Nanobody designs against a Flavobacterium plasmid stabilization system protein

The starting design was a 113-residue nanobody (VHH), modelled with its CDRs and part of its framework against a plasmid stabilization system protein from Flavobacterium. Every structure and outcome here reflects a computational prediction of the interface, and none was measured in a lab.

Target sequence: MNYLIKIRKQALLNIEESAEWYKEKQQGLELKFLKDLNSAIDIISKDPEKFQVRYRDVRIKFLKKFDFGIHYIIDENSIHILAVFHTSRSPLK

Starting design: DVQLVESGGGLVQPGGSLRLSCAASESIFGDYSMAWYRQGPGEQRELVAVIGSDGNTGYADSVKGRFTISRDNAKNMVYLLMSNLRPEDTAVYYCNRLLSRPWGQGTQVTVSS

In silico complex, binder last:
């Protein structure tokens, strides 16, 4: 099944803020972060039910190289990326 | 949802240049980062360049200094200017909102002598 991946506004802001932080730490590091995100999105899109529901309908896919989790839900043929949080951050409410 | 159409690919000699274009069916500028990806023969699709809503850019190490991403908000266009092309740049090139799915048809770039 081919899922639409929809990145919600809060997740876009999370991603942009984190990428800017990495760019200020080391030029090029932001692209590595985004590549790790892109790989995780590919995994989610292929098997979105693989990762357990953490609370309500929200699932989390953790990145391999960076300490972040992708918070998402499945809605019929769409996957909504709700947030991209550092792993120490609380779940969405 | 947004429809994105890539164009501008073709056959080019090593050292040559191409400009790829990405046309969006809706206004996507102002709030969204846009990106170019590529997929070479037998390879996974990889992120090549990104441009933020504020115009800030980022590039994969393999293309830094040779490729330039840009956007024209008035025309709903994103571009990838590719210079000093190498055989390793041979791929189908795709544009999309950063991290979004599905993919469009892409545009083929072939770098061969």

Residues are numbered sequentially along each chain, without an antibody numbering scheme. In the starting pose, binder L47, V50 and L98 gathered around L34 on a helical face of the target, with L47 also reaching target L31 and K35. Binder Y37 lay against target N38, while binder S33 and T57 hydrogen-bonded to target E16 and K23, respectively. CDR3 ran from the helical face to the target strand containing L4 and I5. Each mutation was made in the binder and judged against the working design, meaning the best one so far.

Design 1. L99I changed a CDR3 leucine that rested against target L37, N38 and I41. The predicted effect on binding was severely detrimental, and the starting design was kept. The variant could not be placed reliably on the target. Isoleucine is as large and as hydrophobic as leucine but branches next to the backbone, which suggests that this site depends on side-chain shape.

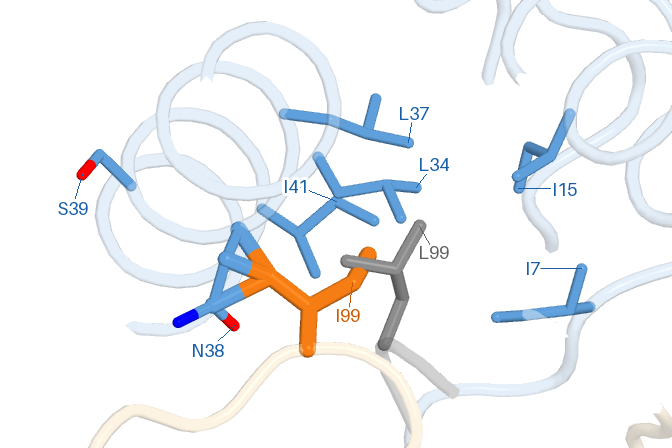
L99I beside target L34, L37, N38 and I41, with the old side chain in gray, the new one in orange and target residues in blue. These views use one predicted model apiece and draw its polar contacts as dashes; the discussion ignores those that don't recur across predictions.

Design 2. Y32G and R101N were made together. Y32 in CDR1 only grazed target L12. R101 in CDR3 paired its backbone with target I5, leaned on I5 and I41, hydrogen-bonded to N38 and formed a salt bridge with D42. The predicted binding outlook was strongly negative, and both were dropped. No dependable pose emerged. Asparagine lacks arginine's reach and charge, a plausible cause, although the loss of the tyrosine may also have mattered.

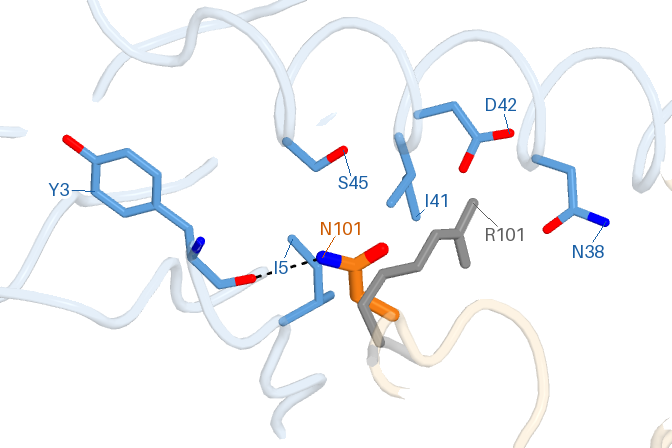
R101N with target I5, N38, I41 and D42.

Design 3. D31W replaced a CDR1 aspartate that brushed target L12, and T57E replaced a CDR2 threonine whose backbone hydrogen-bonded to target K23. With both installed, the nanobody was expected to be a roughly equivalent binder, so the working design stood. W31 found no lasting contact, and E57 kept the bond to K23. A main-chain bond can survive a change of side chain, which probably explains the tolerance at 57.

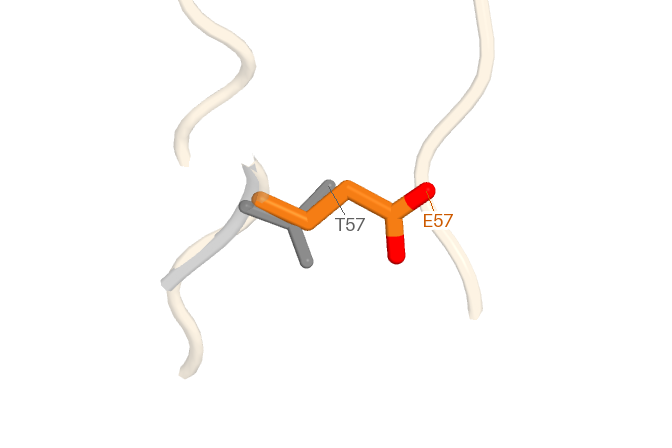
T57E, with no target residue near enough to be drawn.

Design 4. P102D altered the CDR3 proline that sat against target L4. It pushed predicted binding downward and was not kept. The variant's position on the target was uncertain. A charged aspartate is a poor partner for leucine, and removing the proline ring may also have loosened the loop.

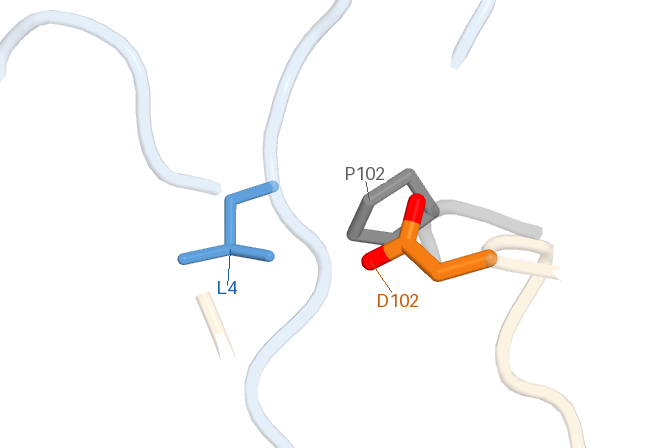
P102D next to target L4.

Design 5. S33N changed the CDR1 serine that hydrogen-bonded to target E16. Once it was made, the nanobody was predicted to bind far more loosely, and serine stayed. The prediction settled on no trustworthy arrangement. Asparagine can also donate a hydrogen bond, so its greater bulk or different geometry was the likely problem.

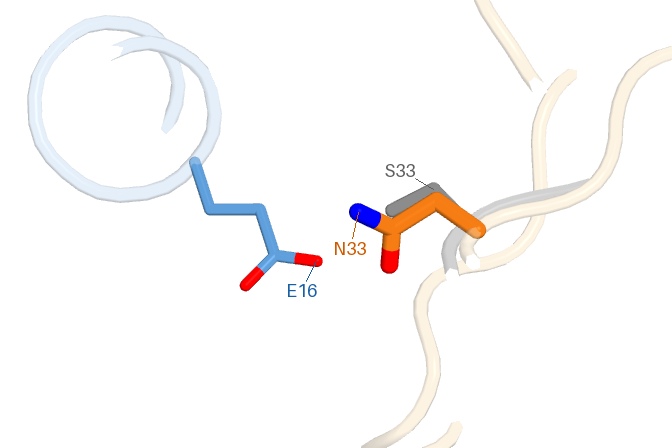
S33N and target E16, with the variant overlaid on the earlier design's pose.

Design 6. N56R and P102Y combined a change in CDR2, where N56 lightly touched target E20 and K23, with another replacement of the proline against target L4. Their computed effect on binding was highly detrimental, and neither was retained. There was no reliable pose to inspect. The mutations could not be separated, but the result was consistent with design 4 in suggesting a need for proline at 102.

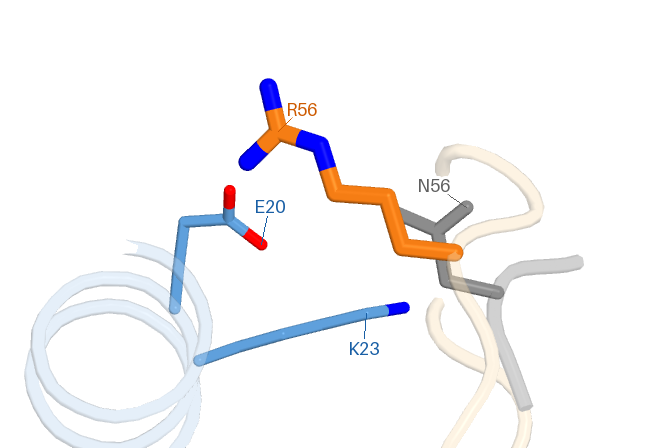
N56R near target E20 and K23.

Design 7. S100A removed the hydroxyl from a CDR3 serine that skimmed target I5 and I7. The predicted binding outlook was positive, and this became the working design. A100 made only a faint contact with target I5, so the contacts did not account for the gain. A subtle change in the loop's preferred shape was one possibility.

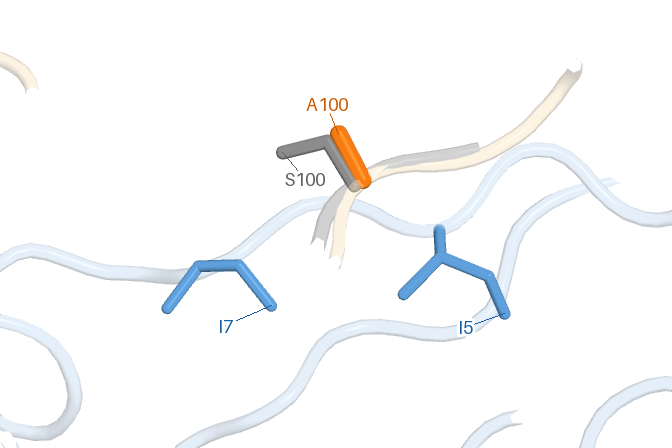
S100A alongside target I5 and I7.

Design 8. R101I changed only the arginine that linked target I5 on the strand to N38, I41 and D42 on the helix. With it installed, the nanobody was predicted to be a greatly inferior binder, and the mutation was discarded. It yielded no credible placement. Isoleucine offers hydrophobic surface but cannot hydrogen-bond through its side chain or pair with D42, so arginine's long reach and charged tip were probably important.

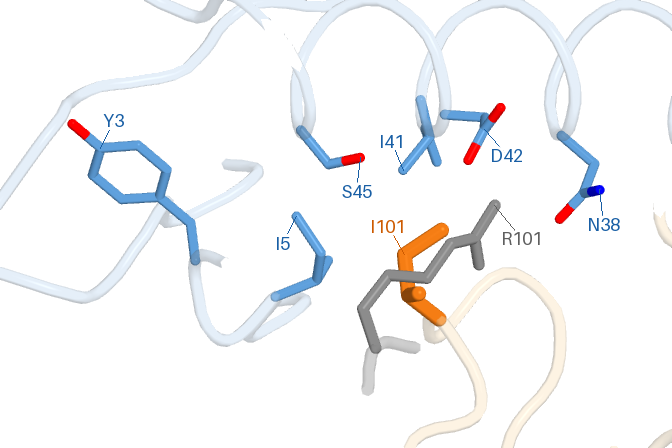
R101I with target I5, N38, I41 and D42.

Design 9. L98F enlarged a CDR3 leucine that lay against target L34. It moved predicted binding downward, so leucine was kept. F98 touched target I15 as well as L34, and binder Y37 gained a hydrogen bond to target N38. However, binder D54 now sat close to target E16 and E20, all negatively charged. The ring may have shifted the fit enough for repulsion or crowding to outweigh the added contacts.

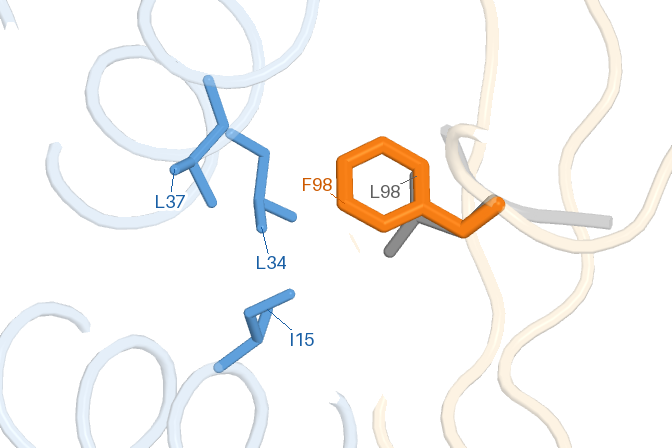
L98F among target I15, L34 and L37.

Design 10. G58S added a small side chain where a glycine at the end of CDR2 had only slight contact with target E30 and L31. Once it was made, the nanobody was predicted to bind more tightly, and the working design now carried G58S and S100A. S58 nestled against target E30 and hydrogen-bonded to it. That bond was the likely source of the gain, which came even though binder D54 approached the similarly charged target E20.

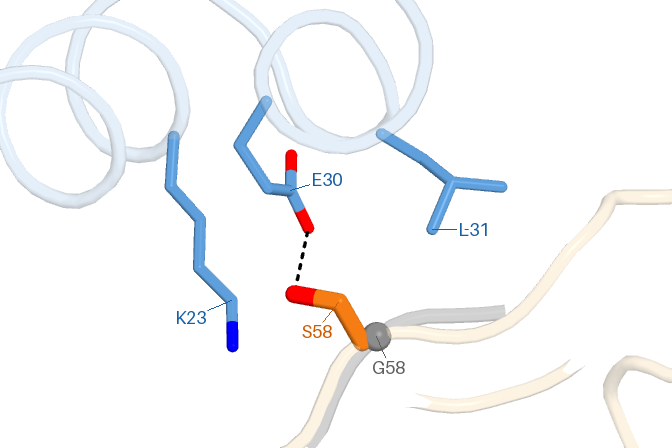
G58S near target K23, E30 and L31.

Design 11. G52T replaced a CDR2 glycine that just reached target E16. The predicted effect on binding was about neutral, and it was not carried forward. T52 made no consistent contact, and neighboring binder S53 lost the backbone and side-chain hydrogen bonds it had with target E16 in the working design. The contacts did not reveal why this cost so little.

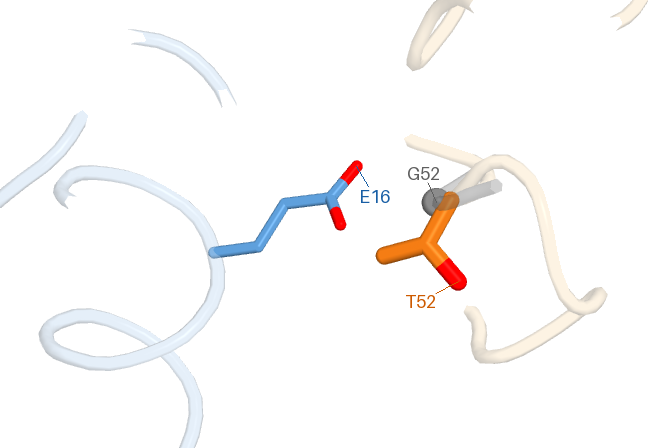
G52T beside target E16.

Design 12. G52V and R101H changed the same glycine near target E16 and the arginine that engaged target I5, N38, I41 and D42. The modelled binding outlook was very negative, and both were rejected. V52 pressed against E16. H101 still touched I5 and hydrogen-bonded to D42, but lacked the salt bridge, the backbone pairing and the contacts with N38 and I41. Binder V50 also lost target L34, binder L99 lost target I7, and binder S53 lost its backbone bond to target E16. Since similarly shaped threonine had been tolerated at 52, the shorter, mostly uncharged histidine was the likelier cause, though it was not tested alone.

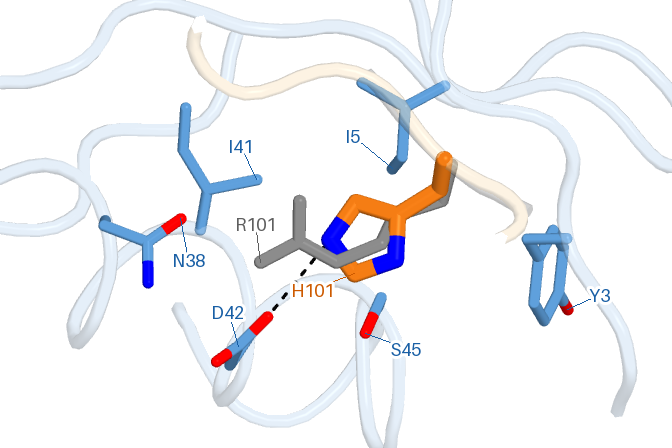
R101H with target I5, N38, I41 and D42.

Design 13. S58T added a methyl group to the serine that touched and hydrogen-bonded to target E30. With it installed, the nanobody was expected to be a much poorer binder, so S58 remained. T58 contacted target E30 and L31 but made no hydrogen bond. Binder L47 lost target K35 and binder V50 lost target L34, while binder D54 moved away from target E20. The methyl probably misdirected the hydroxyl and nudged the neighboring residues off the helix.

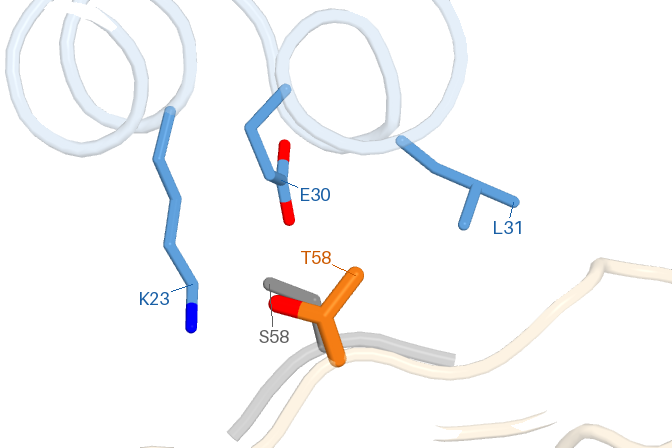
S58T near target K23, E30 and L31.

Design 14. G55D and A100E introduced acidic residues at a CDR2 glycine with no stable target contact and at the alanine that grazed target I5. Together they pushed predicted binding upward, and both joined S58 in the working design. D55 still had no steady partner. E100 stretched along target I5, K6 and I7 and hydrogen-bonded to the I7 backbone, while binder R101 lost its contact with target I41. The fuller contact with the strand made E100 the more plausible contributor, but neither mutation was isolated.

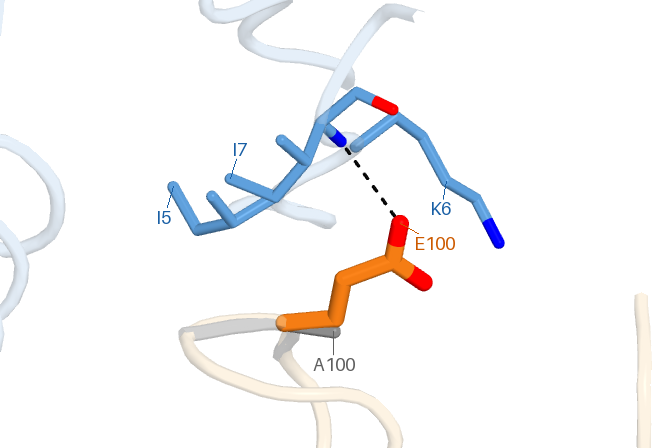
A100E along target I5, K6 and I7.

Design 15. S58G and E100P replaced the serine bonded to target E30 and the glutamate lying along target I5, K6 and I7. Once both were made, the nanobody was predicted to bind much more loosely, and the working design was unchanged. No convincing complex was obtained. Both side chains had supplied hydrogen bonds, and proline may also have distorted the backbone beside binder R101. Earlier designs had docked with G58, which pointed toward the proline without proving it responsible.

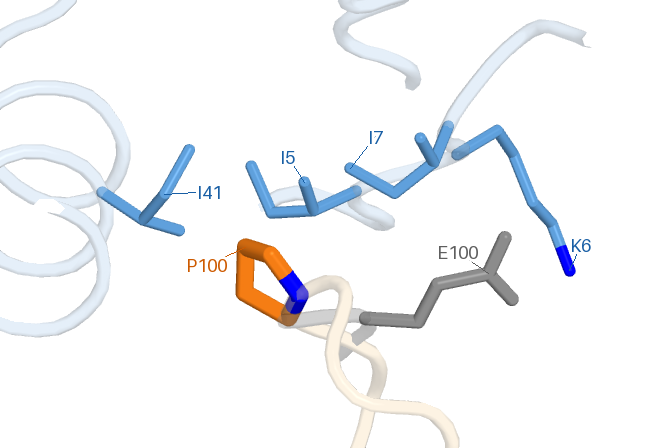
E100P with target I5, K6, I7 and I41, the variant overlaid on the earlier design's pose.

Design 16. N56K changed the CDR2 asparagine, which by then hydrogen-bonded to target K23. Its predicted effect on binding was essentially neutral, and N56 was kept. K56 formed a salt bridge with target E20 instead, and binder R101 regained contact with target I41. Trading one polar interaction for another apparently brought no net benefit.

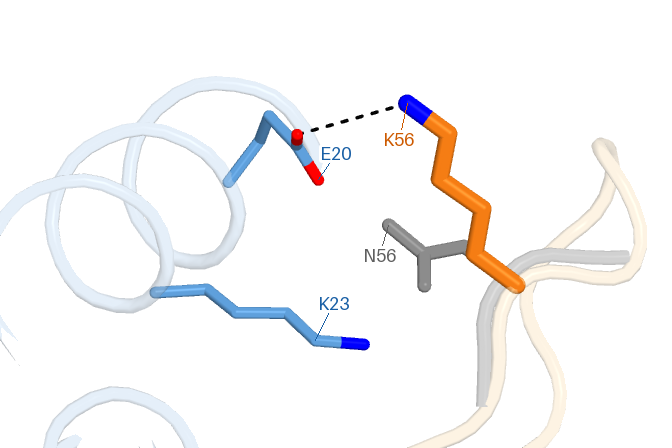
N56K near target E20 and K23.

The best design overall was design 14, which differed from the start by G55D, G58S and S100E. It was predicted to bind far better than the starting design, and its interface was modelled with confidence. In that model, target K6 formed a salt bridge with binder D1 but also lay near the positively charged binder R97.

Final design: DVQLVESGGGLVQPGGSLRLSCAASESIFGDYSMAWYRQGPGEQRELVAVIGSDDNTSYADSVKGRFTISRDNAKNMVYLLMSNLRPEDTAVYYCNRLLERPWGQGTQVTVSS

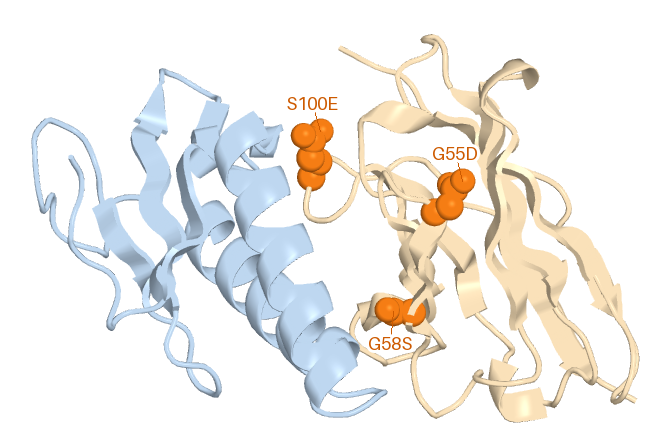
The final complex, with the target in pale blue, the binder in pale orange and the side chains that differ from the start as orange spheres.

For this target, the predictions favored a CDR3 that spanned the strand and the neighboring helix. They called for leucine at binder 99 against target I7, L37, N38 and I41, arginine at 101 to pair with the I5 backbone and reach N38 and D42, and proline at 102 against L4. Glutamate at 100, tested alongside G55D, extended the contact along the strand. On the helical face, binder L47 and V50 covered the hydrophobic surface around target L34, and leucine was preferred to phenylalanine at 98. The predictions also favored small serines at binder 33 and 58 for hydrogen bonds to target E16 and E30, while 31, 52, 56 and 57 each tolerated a substitution. The changes to avoid were replacing R101 or P102, enlarging either serine, moving the branch point at 99, and probably placing proline at 100.